# Shaping a nanobody against a VOC domain-containing protein

The target is a VOC domain-containing protein, possibly a single domain of it. Its site spans several strands and nearby loops, mixing aromatic, aliphatic and charged side chains.

Target sequence: MISHVFTGIQDFEKSFSFYSPLMTELGLVLKFKDAGKPWAGWMSADQPRPLFVIGKPYNGEAAQHGNGQMVALLAASRATVQRAYDAALAHGGTCEGPPGLRPQYHPNYYGAYFRDPDGNKLCVCCHHEEADAG

Starting nanobody, 120 residues: QVQLVESGGGVVQPGRSLRLSCAASGFTFSDYYMGWYRQAPGKQRELVASIFLAPDGRNYADSVKGRFTISRDNSKNTMYLQMNSLKPEDTAVYYCATDIWIYFGDKDYWGQGTQVTVSS

Folding the sequences together gives this model.
Amino acid sequence: MISHVFTGIQDFEKSFSFYSPLMTELGLVLKFKDAGKPWAGWMSADQPRPLFVIGKPYNGEAAQHGNGQMVALLAASRATVQRAYDAALAHGGTCEGPPGLRPQYHPNYYGAYFRDPDGNKLCVCCHHEEADAG
Amino acid sequence: QVQLVESGGGVVQPGRSLRLSCAASGFTFSDYYMGWYRQAPGKQRELVASIFLAPDGRNYADSVKGRFTISRDNSKNTMYLQMNSLKPEDTAVYYCATDIWIYFGDKDYWGQGTQVTVSS
């Protein structure tokens, strides 16, 4: 359905420091990192698409986040949602909603919301039921 | 100019091993994913193995898992495919490839290919 997502950033070193640990928690692999362009891209190791790409805007102007725009990334578990959120806040992100159930969406929706260093809004979420082992 | 040159193909008996090499130039090798593909006569080209930058990410087609190992040496700008326990169905032209992000999509780069023939 989606080929790739391109997220505009201004300071590549700062943005890469934010995204790298976040993507590691989500189990995504780094496909490319070219600081001279700059850009970097992540994917699932076993699927060629979609790519999540960060870089300076093509037209050379300053990156701008859009009101009402958000990319939601899937996490394998609620624990992964928590770890991804913690990594994001530890590396320059800003909280927009802590990890938790959002039953107004559906009974098993567990999500967290934050912004990257350029103000781009992100969500990390898990949709499936988790057995309470304990 | 991006160039990818494969070597190490040949004719071998079933159960034997070969090591393929892919010498890369014209781009910063360590900055990009690399992959091995193969195309048997009359078949579609298929991905055999992929190697990523981080985390230590390698992916294999089910048909080669446990028999093939992809690796890279960034100091030599060279990717390798170690092929053990070769079978007749591994007979194909093997290509190394990368794709390099450009704002309009990815640009694909392919080597010329090296023939691997497994027959008794």

All structures and binding effects here come from computation, and none is measured. Numbering runs sequentially along each chain and follows no antibody scheme. Each design is built from the current lead and compared with it, beginning with the starting nanobody.

## CDR1 and CDR2 along the target strand

Q: Binder Y32 rests on target F32 and D34 and hydrogen-bonds to D34 and W39. Binder L53 touches target L30 and F32, pairing backbones with L30. What does Y32->R/L53->I do?

A: Predicted binding is greatly reduced, and no reliable pose emerges. Losing the ring or reshaping the leucine could be responsible.

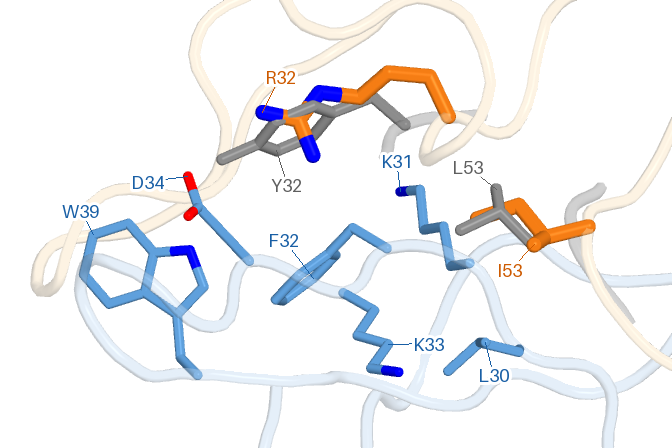
Y32->R/L53->I near target L30, F32, D34 and W39, with old side chains gray, new ones orange and target residues blue. Dashes in these pictures mark polar contacts in a single prediction; a bond that most other predictions lack is treated as absent in the text.

Q: Binder A54 touches target L30 and shares a backbone hydrogen bond with it. Binder N59 lies against target A45 and D46, bonding to the A45 backbone. How does A54->M/N59->R fare?

A: It comes out behind in the prediction. M54 gains no partners, R59 only grazes target V29 and A45, and binder F52 loses A45. A looser hold on that target loop may explain the result.

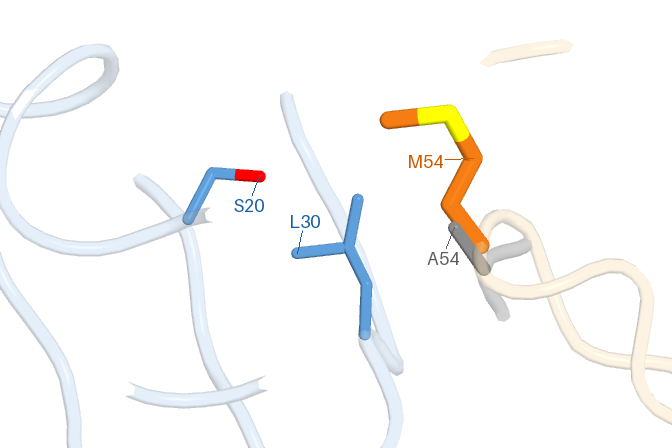
A54->M beside target S20 and L30.

Q: Binder Y33 leans on target K31, and their backbones hydrogen-bond. What follows from Y33->F?

A: The predicted effect is strongly negative, and the binder cannot be placed with confidence. Only a hydroxyl is removed, and the contacts do not explain why it matters so much.

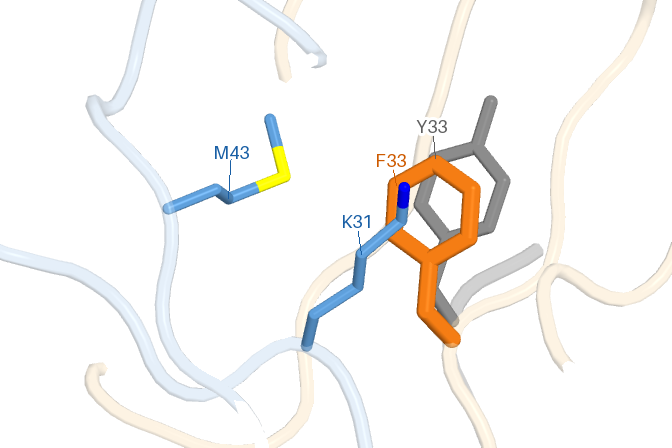
Y33->F beside target K31 and M43.

Q: Binder A54 sits on target L30, while I102 in CDR3 just brushes target W39. What about A54->D/I102->V?

A: This design comes out far ahead in the prediction and becomes the current lead. D54 touches target V29 as well as L30 and hydrogen-bonds to the L30 backbone, while binder L53 gains target K33. V102 remains peripheral, so aspartate is the likelier contributor, though neither change is tested alone.

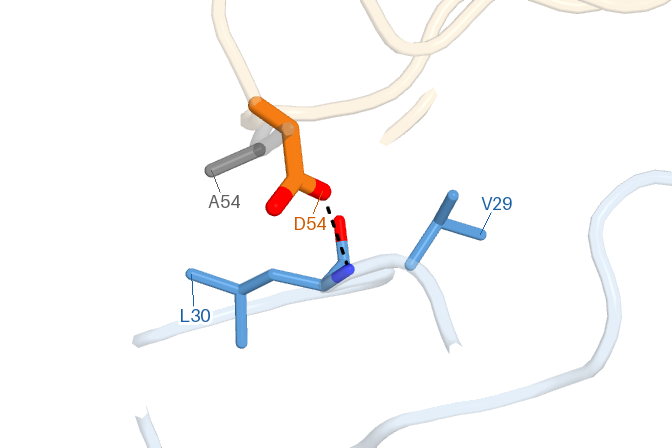
A54->D beside target V29 and L30.

Q: Binder D31 touches target K33, pairs with its backbone and lies close to target D34. What is the effect of D31->N?

A: Predicted binding is improved, and the change is carried forward. N31 keeps the same contacts with K33. An amide of similar shape probably helps by removing the repulsion between two neighbouring negative charges.

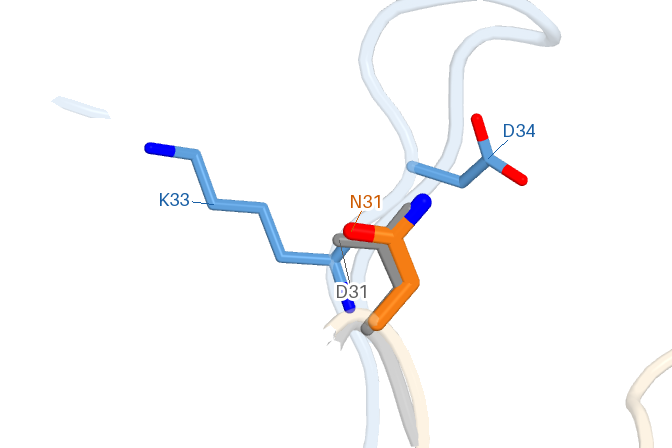
D31->N beside target K33 and D34.

Q: Binder Y32 meets target F32 and hydrogen-bonds to D34 and W39, while binder L53 now spans target L30, F32 and K33. Where does Y32->K/L53->V land?

A: It lands far behind in the prediction, without a dependable pose. Lysine lacks tyrosine's flat ring and valine has less reach than leucine, so either could spoil the fit around target F32.

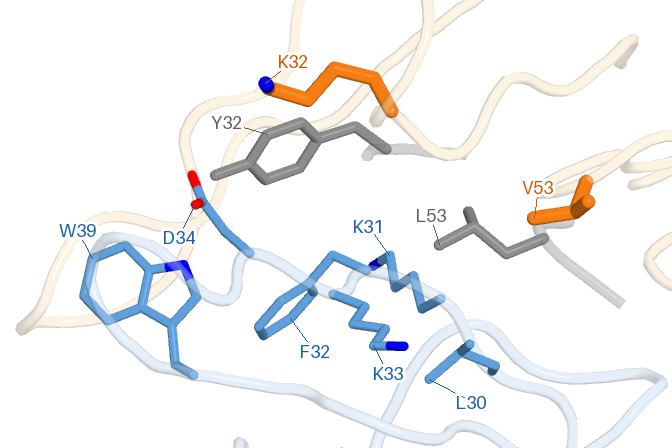
Y32->K/L53->V near target L30, F32, K33, D34 and W39.

Q: Binder Y33 still lies against target K31, backbone bonded to backbone. How does Y33->R compare?

A: Predicted binding is sharply reduced. R33 keeps K31 and adds target V29 and a bond to the L30 backbone, but the binder shifts. Its F52 trades target V29 and M43 for F32 and K33, and its N31 replaces Y32 in bonding to target D34. Since phenylalanine also falls behind, the position seems to need both ring and hydroxyl.

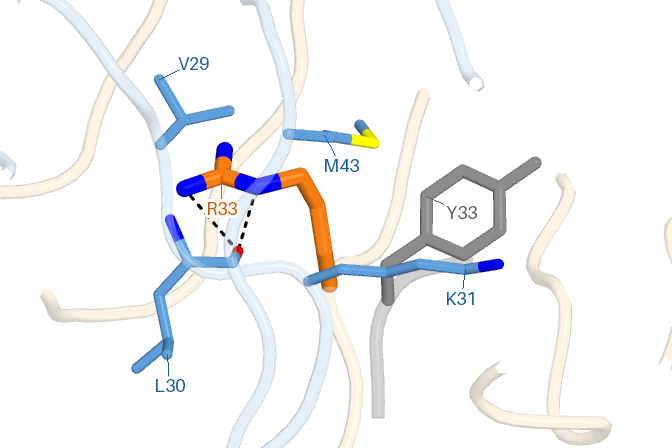
Y33->R among target V29, L30, K31 and M43.

Q: Binder D54 contacts target V29 and L30 and bonds to the L30 backbone. What happens with D54->E?

A: The predicted effect is large and negative. E54 holds L30 through contact and backbone pairing but loses V29, and binder W101 loses target F6. The charge is the same, which suggests that side-chain length matters here.

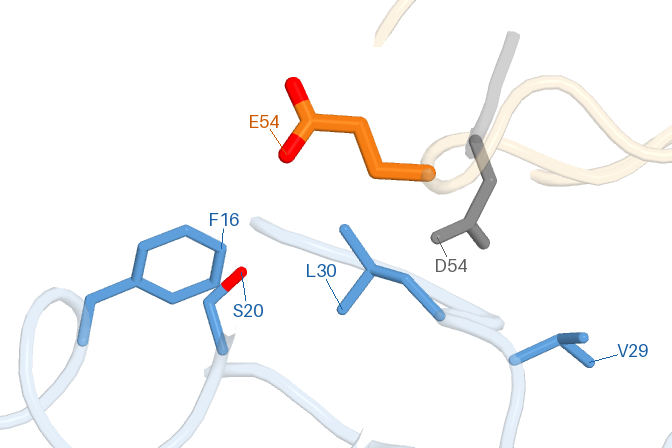
D54->E near target F16, S20, V29 and L30.

Q: Binder F52 covers target V29, L30, M43 and A45, and binder Y32 engages target F32, D34 and W39. What does Y32->R/F52->H bring?

A: The design falls far behind in the prediction, and its pose is uncertain. Histidine may be too polar for this greasy patch, but every design replacing Y32 has lost its pose, so the cause cannot be assigned.

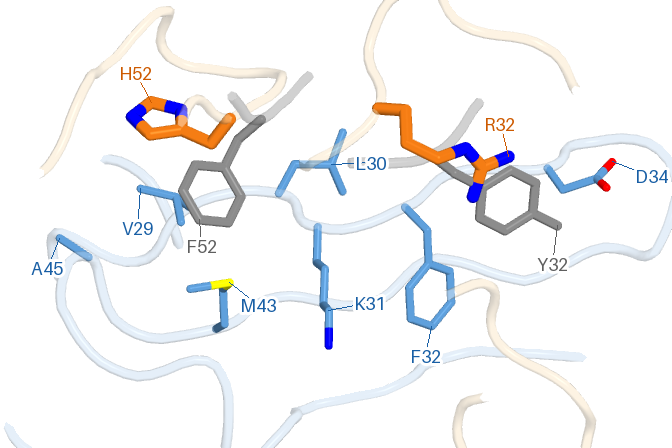
Y32->R/F52->H near target V29, F32, D34, M43 and A45.

## CDR2, CDR3 and the face of the sheet

Q: Binder W101 nestles among target H4, F6, F32, W39, L51 and V53, while binder D54 sits on target V29 and L30. How does D54->M/W101->V turn out?

A: Predicted binding is much reduced. V101 gives up that whole patch, making only a backbone hydrogen bond to target R49, and M54 loses V29. Other contacts rearrange too. Valine is probably too small to stand in for tryptophan, although the loss of aspartate may add to the cost.

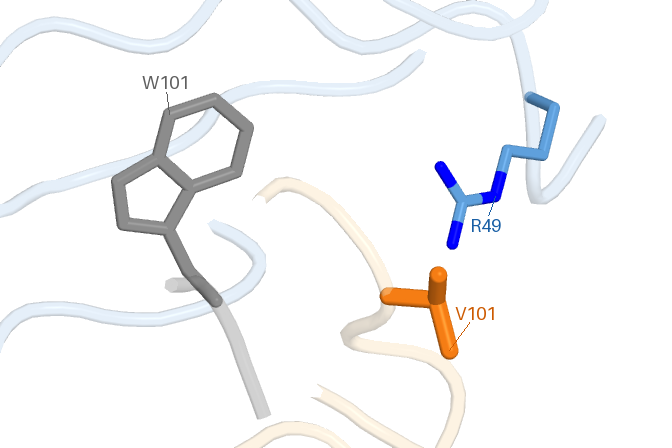
W101->V near target R49, with the old binder overlaid on the new pose.

Q: Binder L53 lies across target L30, F32 and K33, whereas binder G105 has no lasting target contact. What comes of L53->S/G105->A?

A: The predicted effect is heavily negative, with no trustworthy pose. Serine removes much of leucine's nonpolar surface, a plausible cause, but replacing glycine could also restrict the shape of CDR3.

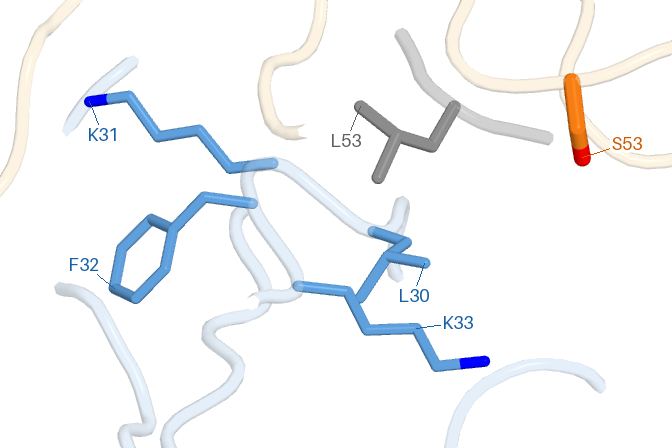
L53->S beside target L30, K31, F32 and K33.

Q: Binder D99 forms a salt bridge with target K31, and binder W101 covers the patch around target F6, F32 and W39. What about D99->E/W101->V?

A: It comes out behind in the prediction. E99 bridges to both target K31 and R49, but V101 touches only F32, and binder D106 loses its bridge to K31. The added charge pairing apparently cannot make up for these losses.

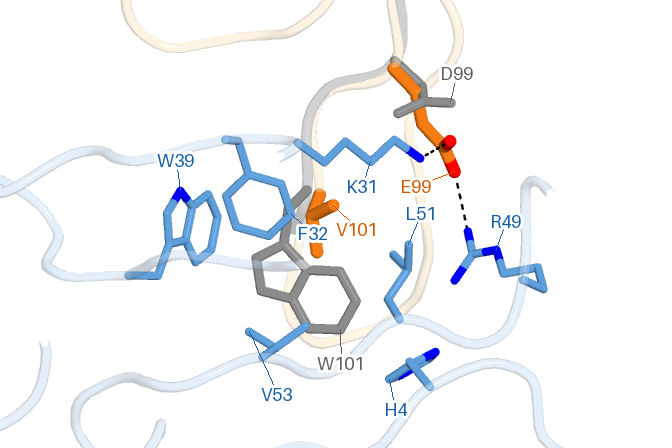
D99->E/W101->V among target H4, K31, F32, W39 and R49.

Q: Binder L53 and W101 both touch target F32, along with their other partners. How does L53->V/W101->I compare?

A: Predicted binding is greatly reduced. V53 retains only target L30, I101 reaches only F32 and W39, and binder Y103 loses target P57 and its bond to the K56 backbone. Both replacements are hydrophobic, so size and shape probably matter as well.

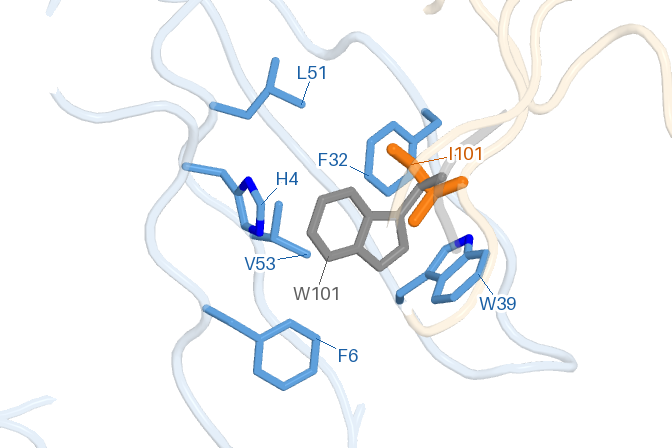
W101->I among target H4, F6, F32, W39, L51 and V53.

## CDR3 and the target's basic pair

Q: Binder D106 forms salt bridges with target K31 and R49, while binder D108 makes no consistent target contact. What does D106->E/D108->T do?

A: The predicted effect is positive, making this the current lead. E106 keeps both bridges and reaches target L51, and binder D99 now also presses against K31. T108 has no stable partner. Glutamate's extra methylene may supply the gain, though removing the charge at 108 could contribute.

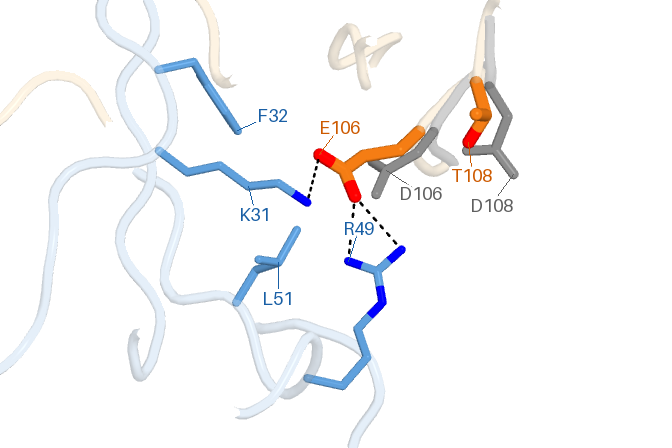
D106->E/D108->T near target K31, F32, R49 and L51.

Q: Binder E106 pairs with target K31 and R49 and touches L51. What follows from E106->Y?

A: Predicted binding is reduced. Y106 hydrogen-bonds to K31 and rests on R49 and L51, but the salt bridges are gone. Binder W101 also loses target F6 and L51, and binder Y32 its bond to target W39. A bulky neutral ring seems to suit this basic spot less than an acid does.

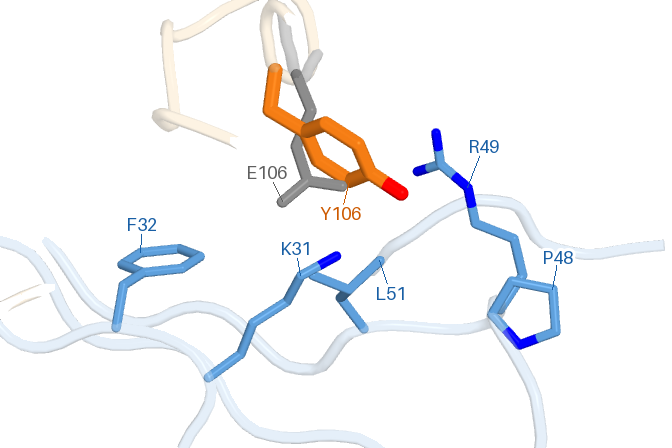
E106->Y near target K31, P48, R49 and L51.

## The interface as a whole

The best design overall carries D31->N/A54->D/I102->V/D106->E/D108->T. It comes out far ahead of the start in the prediction, with a confidently modelled interface.

Final sequence: QVQLVESGGGVVQPGRSLRLSCAASGFTFSNYYMGWYRQAPGKQRELVASIFLDPDGRNYADSVKGRFTISRDNSKNTMYLQMNSLKPEDTAVYYCATDIWVYFGEKTYWGQGTQVTVSS

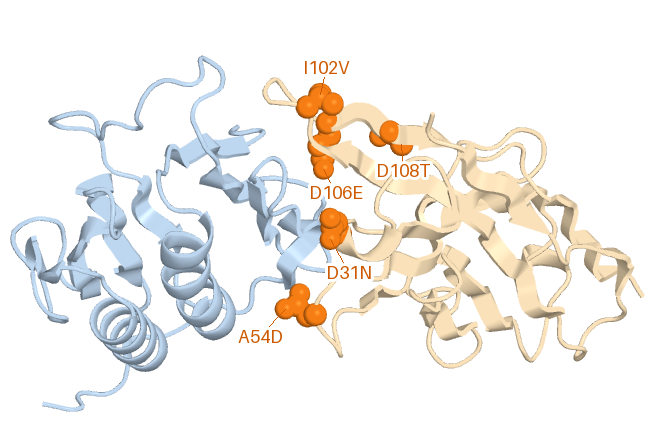
The final complex, with the target pale blue, the binder pale orange and side chains that differ from the start as orange spheres.

The predictions favor a binder whose positions 31, 33 and 53 pair backbones with the target strand from L30 to K33. Along it they prefer neutral asparagine at binder position 31, tyrosine at 33 and a short aspartate at 54. They also favor keeping binder Y32, F52, L53 and N59, although these are only changed in pairs.

In CDR3, the favored designs spread the large ring of W101 over the target's hydrophobic patch, with Y103 and F104, never varied, against target Y58. Acids at binder positions 99 and 106 meet target K31, and glutamate at 106 also reaches R49 and L51.

The predictions argue against an acid at binder position 31, phenylalanine or arginine at 33, a longer acid at 54 and tyrosine at 106. They also disfavor designs that put a basic residue at 32 or shrink the side chains at 53 or 101.